Nanobody substitutions against an XRE family transcriptional regulator

The target was an XRE family transcriptional regulator from Bacillota.

Target sequence: MSTVAETVKRILDEQGRTQAWVIEKMNLINPGLHMEKSKFSAIAVGKRKMSSDELLTFCMALEVSPDEFIKKHDREKEVV

Starting nanobody (numbered sequentially, not by an antibody scheme): EVQLVESGGGLVQAGGSLRLSCVASGINLDGNILAWYRQPPGNERDWVATIYRGITLAADSVKGRFTVSRDNAKNTLYLQMNSLEPEDTATYYCWDIKLKIWGQGTLVTVSS

Folding the sequences together gives this model.
């Protein structure tokens, strides 16, 4: 299981936000993503890599620092 | 009253550069998510770039050519456009995602 997926789930849980809500916000911030529920769900369970743009857009949507994704181990950037 | 005012548009030849400005009044832009959009003639508004604090995102079509930045002291958002192409012809708008307000737009025309 990717720690990216774990971080995504943790942040959503901590903020009480649904996947639907954050997807809508991400598409407002970066319409070029064309983020969909199936794509986001696959990221959240570790089946799909989260791109740099997707990660940054997610961080903007939830107003968190990208550092949330490197807090466990620096090597997490290598699994992207 | 909160207002966003774009400026800096004009006519430029292909390969040229142009810098757009978006000045905010009635609100401090620091900490806001801000975006540039453009509307080509006869088409929908297309996203260009977004900035939040020190993080920027840009559409694939403009990556490497356009740079978004902000000057908090001047309460101004910028779009530096380099290597302009005729397909960049559009009215350019700035937009505050949280407030859901648009500026009036500034026209950029790129001649071949």

All structures and binding changes here came from a model's predictions of each variant's interface, not from measurements.

1. The first variant combined I51L, Y52L and L57R in CDR2 with I97L in CDR3, and predicted affinity decreased sharply. The model could no longer place the nanobody reliably. Binder L57 had rested against target D53, L56, T57 and M60, so a charged arginine there may have disturbed nonpolar packing, although the simultaneous changes prevented assigning blame. The starting design remained the current lead.

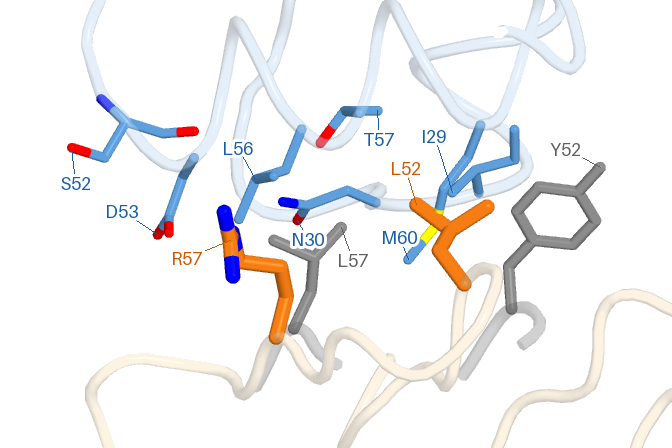
L57R and Y52L laid onto the earlier pose near target D53, L56 and M60, with old side chains gray, new ones orange and target residues blue. The close-ups each come from a single predicted structure, whose polar contacts are dashed; the text goes by what most predictions agree on, which may be fewer bonds.

2. T50Y, in CDR2, was predicted to impair binding. The threonine had packed against target I29 and hydrogen bonded to its backbone, whereas the tyrosine variant had no dependable pose. A large ring probably could not fit where a short side chain had sat so close to the target's main chain.

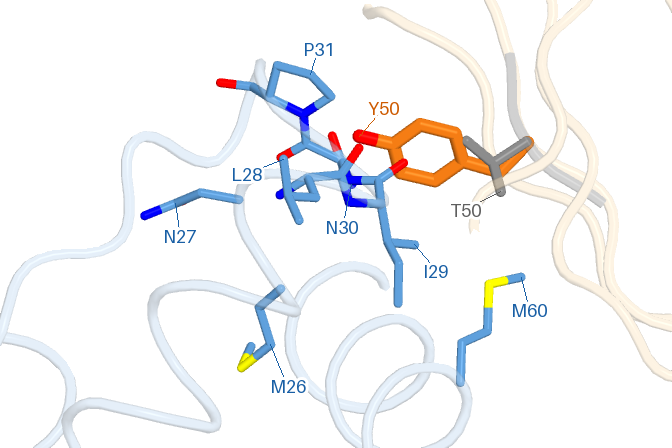
T50Y superimposed on the earlier pose, beside target I29, N30 and M60.

3. Y52T gave a predicted loss. The binder's tyrosine had lain against target M60 and E63, and with threonine the docking became uncertain. The shorter, more polar side chain likely covered too little of the methionine.

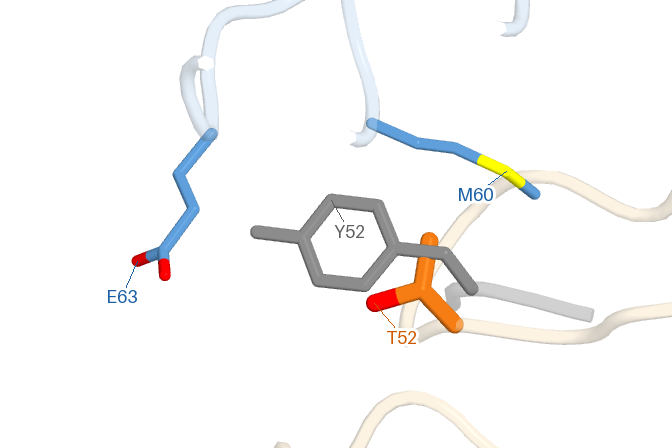
Y52T with target M60 and E63.

4. With I97V, predicted affinity was essentially unchanged. Isoleucine had packed against target L28 and I29, while valine only grazed K25 and I29. Binder K98 gained packing against target E63, which may have offset the looser fit. The current lead kept I97.

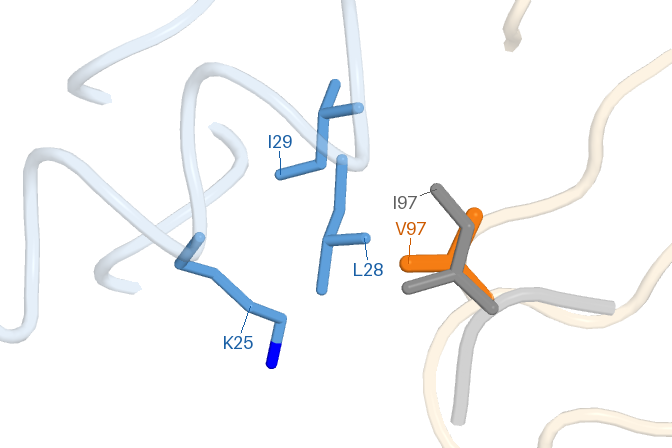
I97V with target K25, L28 and I29.

5. The L57N variant was expected to be a much weaker binder. Leucine's contacts with target D53, L56, T57 and M60 gave way to an unresolved binding mode. Asparagine is similar in size but polar, which suggested that this position needed a hydrophobic side chain.

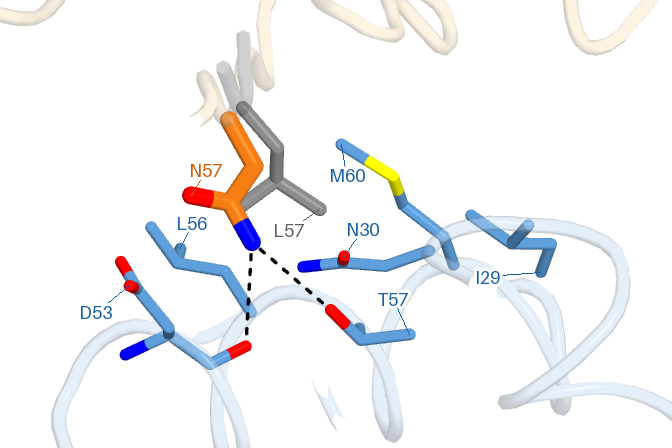
L57N with target D53, L56, T57 and M60.

6. W95G, in CDR3, was predicted to weaken binding. The tryptophan had only brushed target L28, so direct contact did little to explain why the model lost confidence in the complex. Replacing a large ring with flexible glycine may have removed support for the binder's own loop.

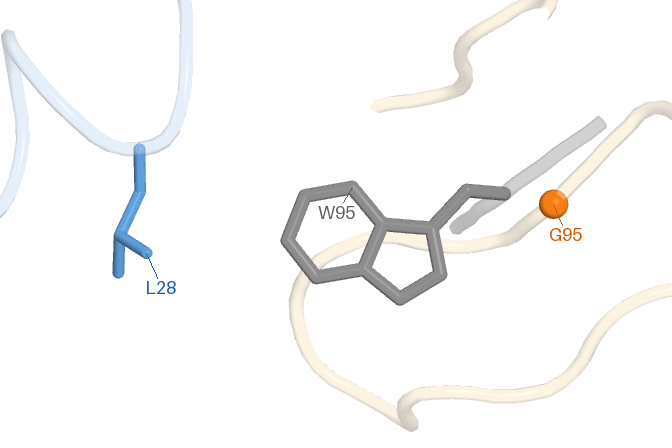
W95G with target L28.

7. Combining I33E in CDR1 with T50L, Y52K and I55N in CDR2 produced a large predicted loss, and no convincing pose emerged. Binder I33, Y52 and I55 had all packed against target M60, and each became charged or polar. Leucine also lacked the hydroxyl of T50, which had hydrogen bonded to the backbone of target I29. Any of these changes could have contributed.

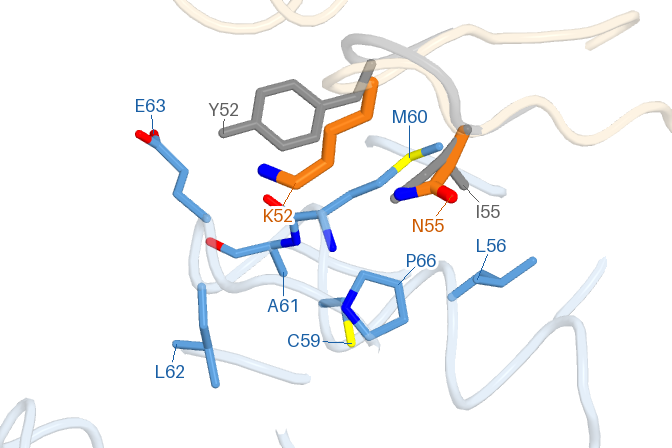
I55N and Y52K laid onto the earlier pose, near target L56, M60, E63 and P66.

8. K98R, in CDR3, made no appreciable difference to predicted binding. Arginine formed a salt bridge with target E63, just as lysine had, so either positive side chain appeared to serve. The current lead retained K98.

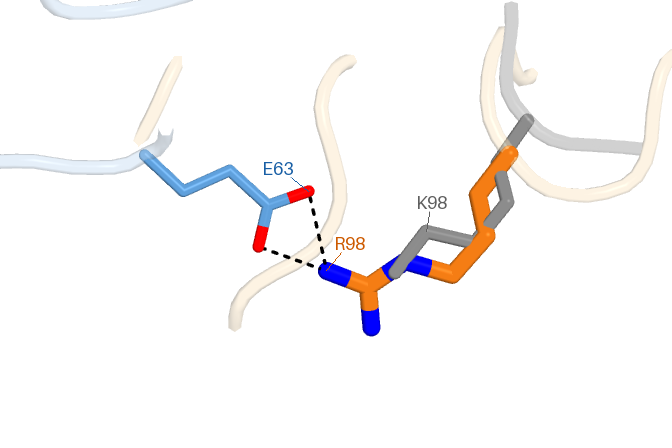
K98R with target E63.

9. Predicted affinity decreased with I55R. Isoleucine had sat against target L56, M60 and P66, a hydrophobic patch formed by helical residues, and the arginine variant could not be docked with confidence. That patch offered no obvious partner for a positive charge.

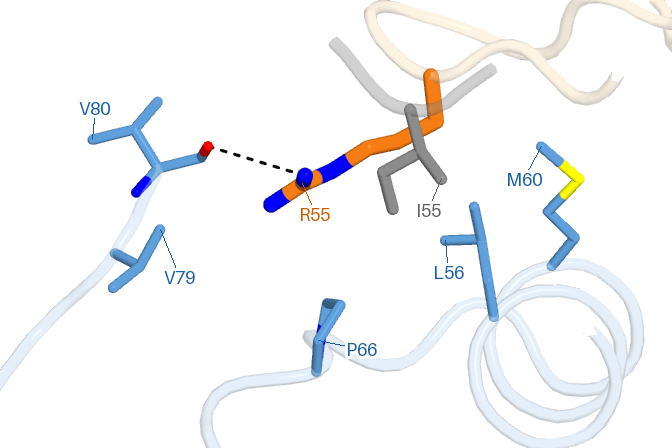
I55R with target L56, M60 and P66.

10. The I55M variant was expected to be a much stronger binder, and it became the current lead. Methionine packed against the same target residues as isoleucine, L56, M60 and P66, so the contacts alone did not explain the size of the gain. Its longer, unbranched, flexible side chain may have settled more closely into the patch while keeping it nonpolar.

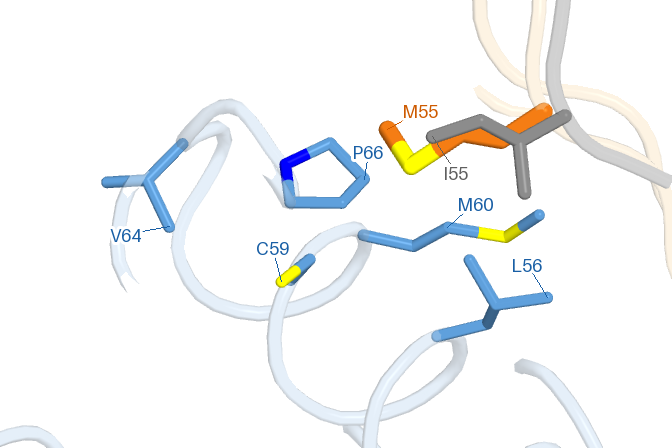
I55M with target L56, C59, M60 and P66.

11. I33N, Y52T, L57W and I97E together were predicted to impair binding severely, and the model found no trustworthy arrangement. Binder I33 and I97, both previously against target I29, became polar and charged respectively, while a bulky tryptophan replaced L57 beside target M60. Y52T had already been unfavorable alone, but its share here was unknown. The I55M design stayed the current lead.

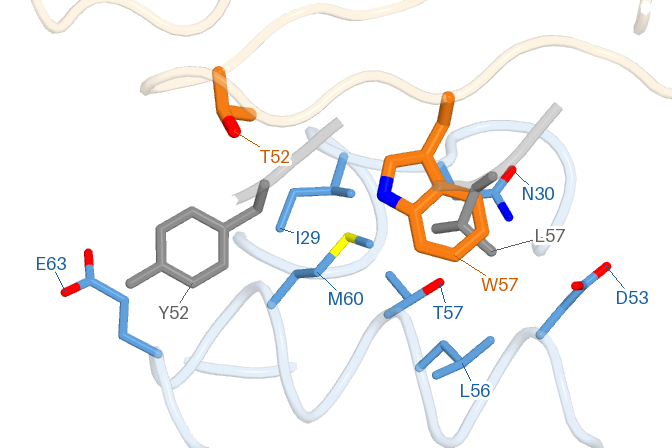
L57W and Y52T with target I29, N30, L56, M60 and E63.

12. Y52E brought a predicted loss. Glutamate still packed against target M60, but where tyrosine had also rested on target E63, it placed one negative charge near another. Binder D60 also came close to target D53. Repulsion at these acidic pairs was a plausible cause.

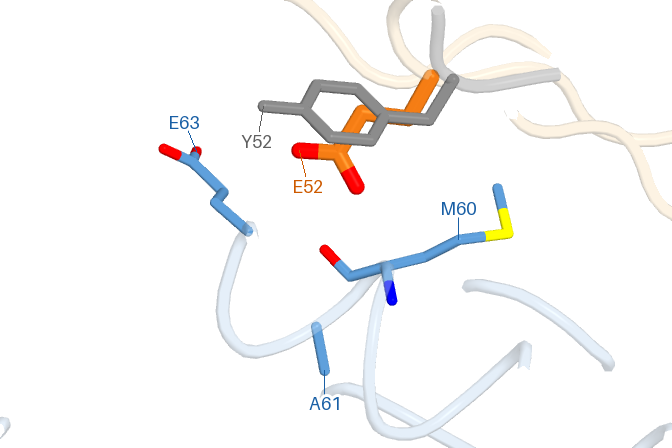
Y52E with target M60 and E63.

13. For the variant carrying I33G, T50L, M55I and W95V, predicted affinity decreased steeply, with no reliable pose. Glycine removed the side chain that had met target I29, T50L removed the hydroxyl beside that residue's backbone, and M55I reversed the earlier beneficial substitution. Binder W95 had made no consistent target contact. The individual effects could not be separated.

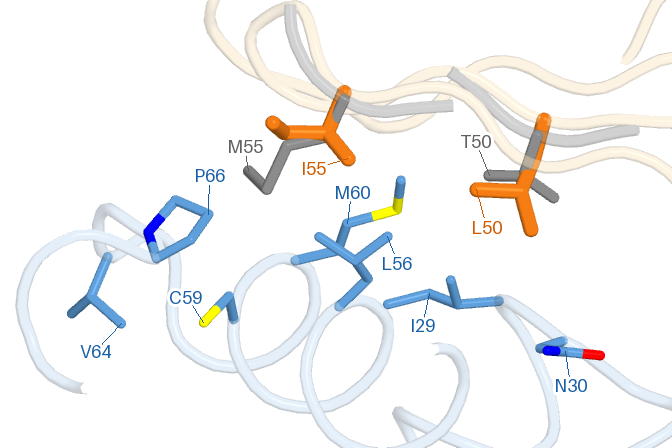
M55I and T50L overlaid on the earlier pose, near target I29, L56, M60 and P66.

14. L57V was predicted to improve binding and became the current lead, with M55 retained. Leucine had contacted target N30, D53, L56, T57 and M60, whereas valine kept only N30 and M60, so extra contact was not the explanation. Given the asparagine result, the position seemed to favor a compact nonpolar group, perhaps because it let neighboring residues seat better.

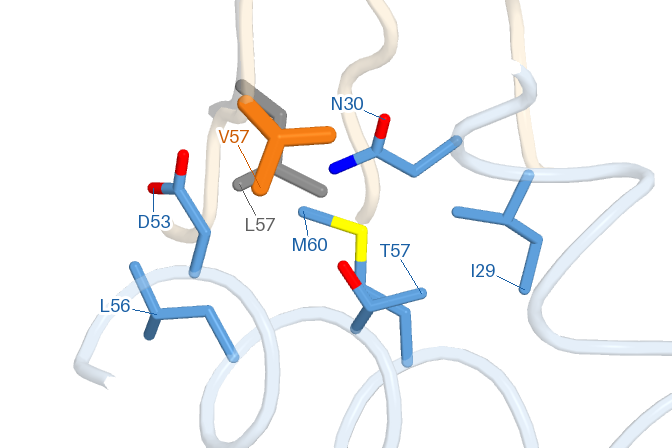
L57V with target N30, D53, L56, T57 and M60.

15. M55F was expected to make a weaker binder. Methionine in the current lead reached target L56, C59, M60 and P66, but phenylalanine packed only against P66. A salt bridge gained between binder K98 and target E63 did not make up the difference. Hydrophobicity alone was apparently insufficient, as the rigid ring seemed unable to follow the surface.

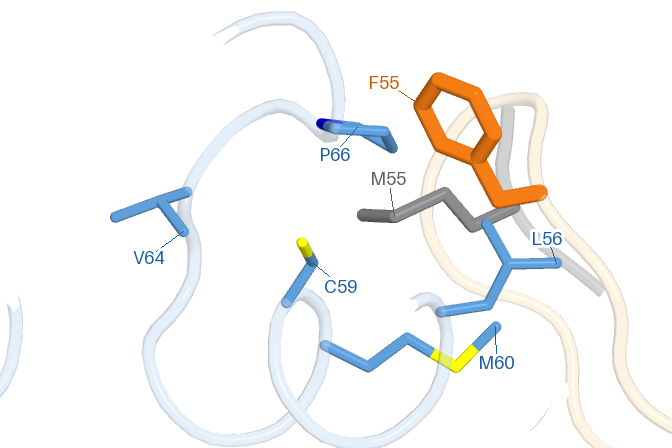
M55F with target L56, C59, M60 and P66.

16. N32R, Y52L, T56I and I97L together yielded a predicted gain, and this variant became the current lead. Binder L52 preserved the packing on target M60 and E63, and L97 preserved that on target I29. Binder position 32 had no steady target contact before or after, and I56 only skimmed target L56, where threonine had also brushed M60. Binder T50 gained packing against target M60, possibly reflecting a closer fit, but no single substitution could be credited. Y52L and I97L had also appeared in the first variant, so that loss had not ruled them out in another context.

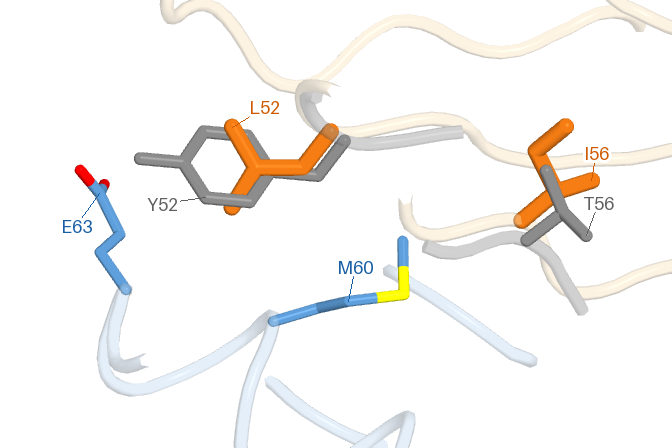
Y52L and T56I with target M60 and E63.

The best design overall carried N32R, Y52L, I55M, T56I, L57V and I97L. It had a confidently modelled interface and was expected to be a much stronger binder than the starting nanobody.

Final sequence: EVQLVESGGGLVQAGGSLRLSCVASGINLDGRILAWYRQPPGNERDWVATILRGMIVAADSVKGRFTVSRDNAKNTLYLQMNSLEPEDTATYYCWDLKLKIWGQGTLVTVSS

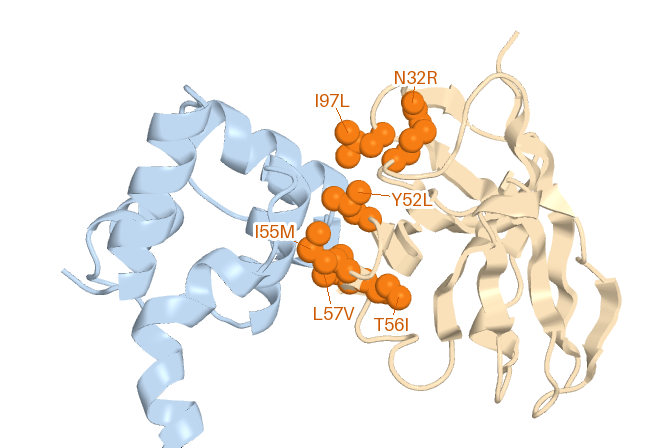
The final complex, with the target pale blue, the binder pale orange and side chains that differ from the start as orange spheres.

Overall, the predictions favored a closely fitted, mostly nonpolar surface around target M60 and I29, supplied largely by CDR2. Binder position 55 did best with flexible methionine across target L56, C59, M60 and P66. Position 57 favored compact valine, and position 52 accommodated tyrosine or leucine against target M60 and E63. Position 50 suited a small threonine that could hydrogen bond to the backbone of target I29, with binder I33 and an aliphatic residue at 97 packing on that same residue. In the framework, W47 covered target N30 and P31, and K63 formed a salt bridge with target D53, though neither was varied.

The predictions argued against a large ring at binder position 50, arginine or phenylalanine at 55, polar asparagine at 57, threonine or a negative charge at 52, and glycine in place of W95. Within the hydrophobic core of the interface, they favored a well-fitting shape over added bulk.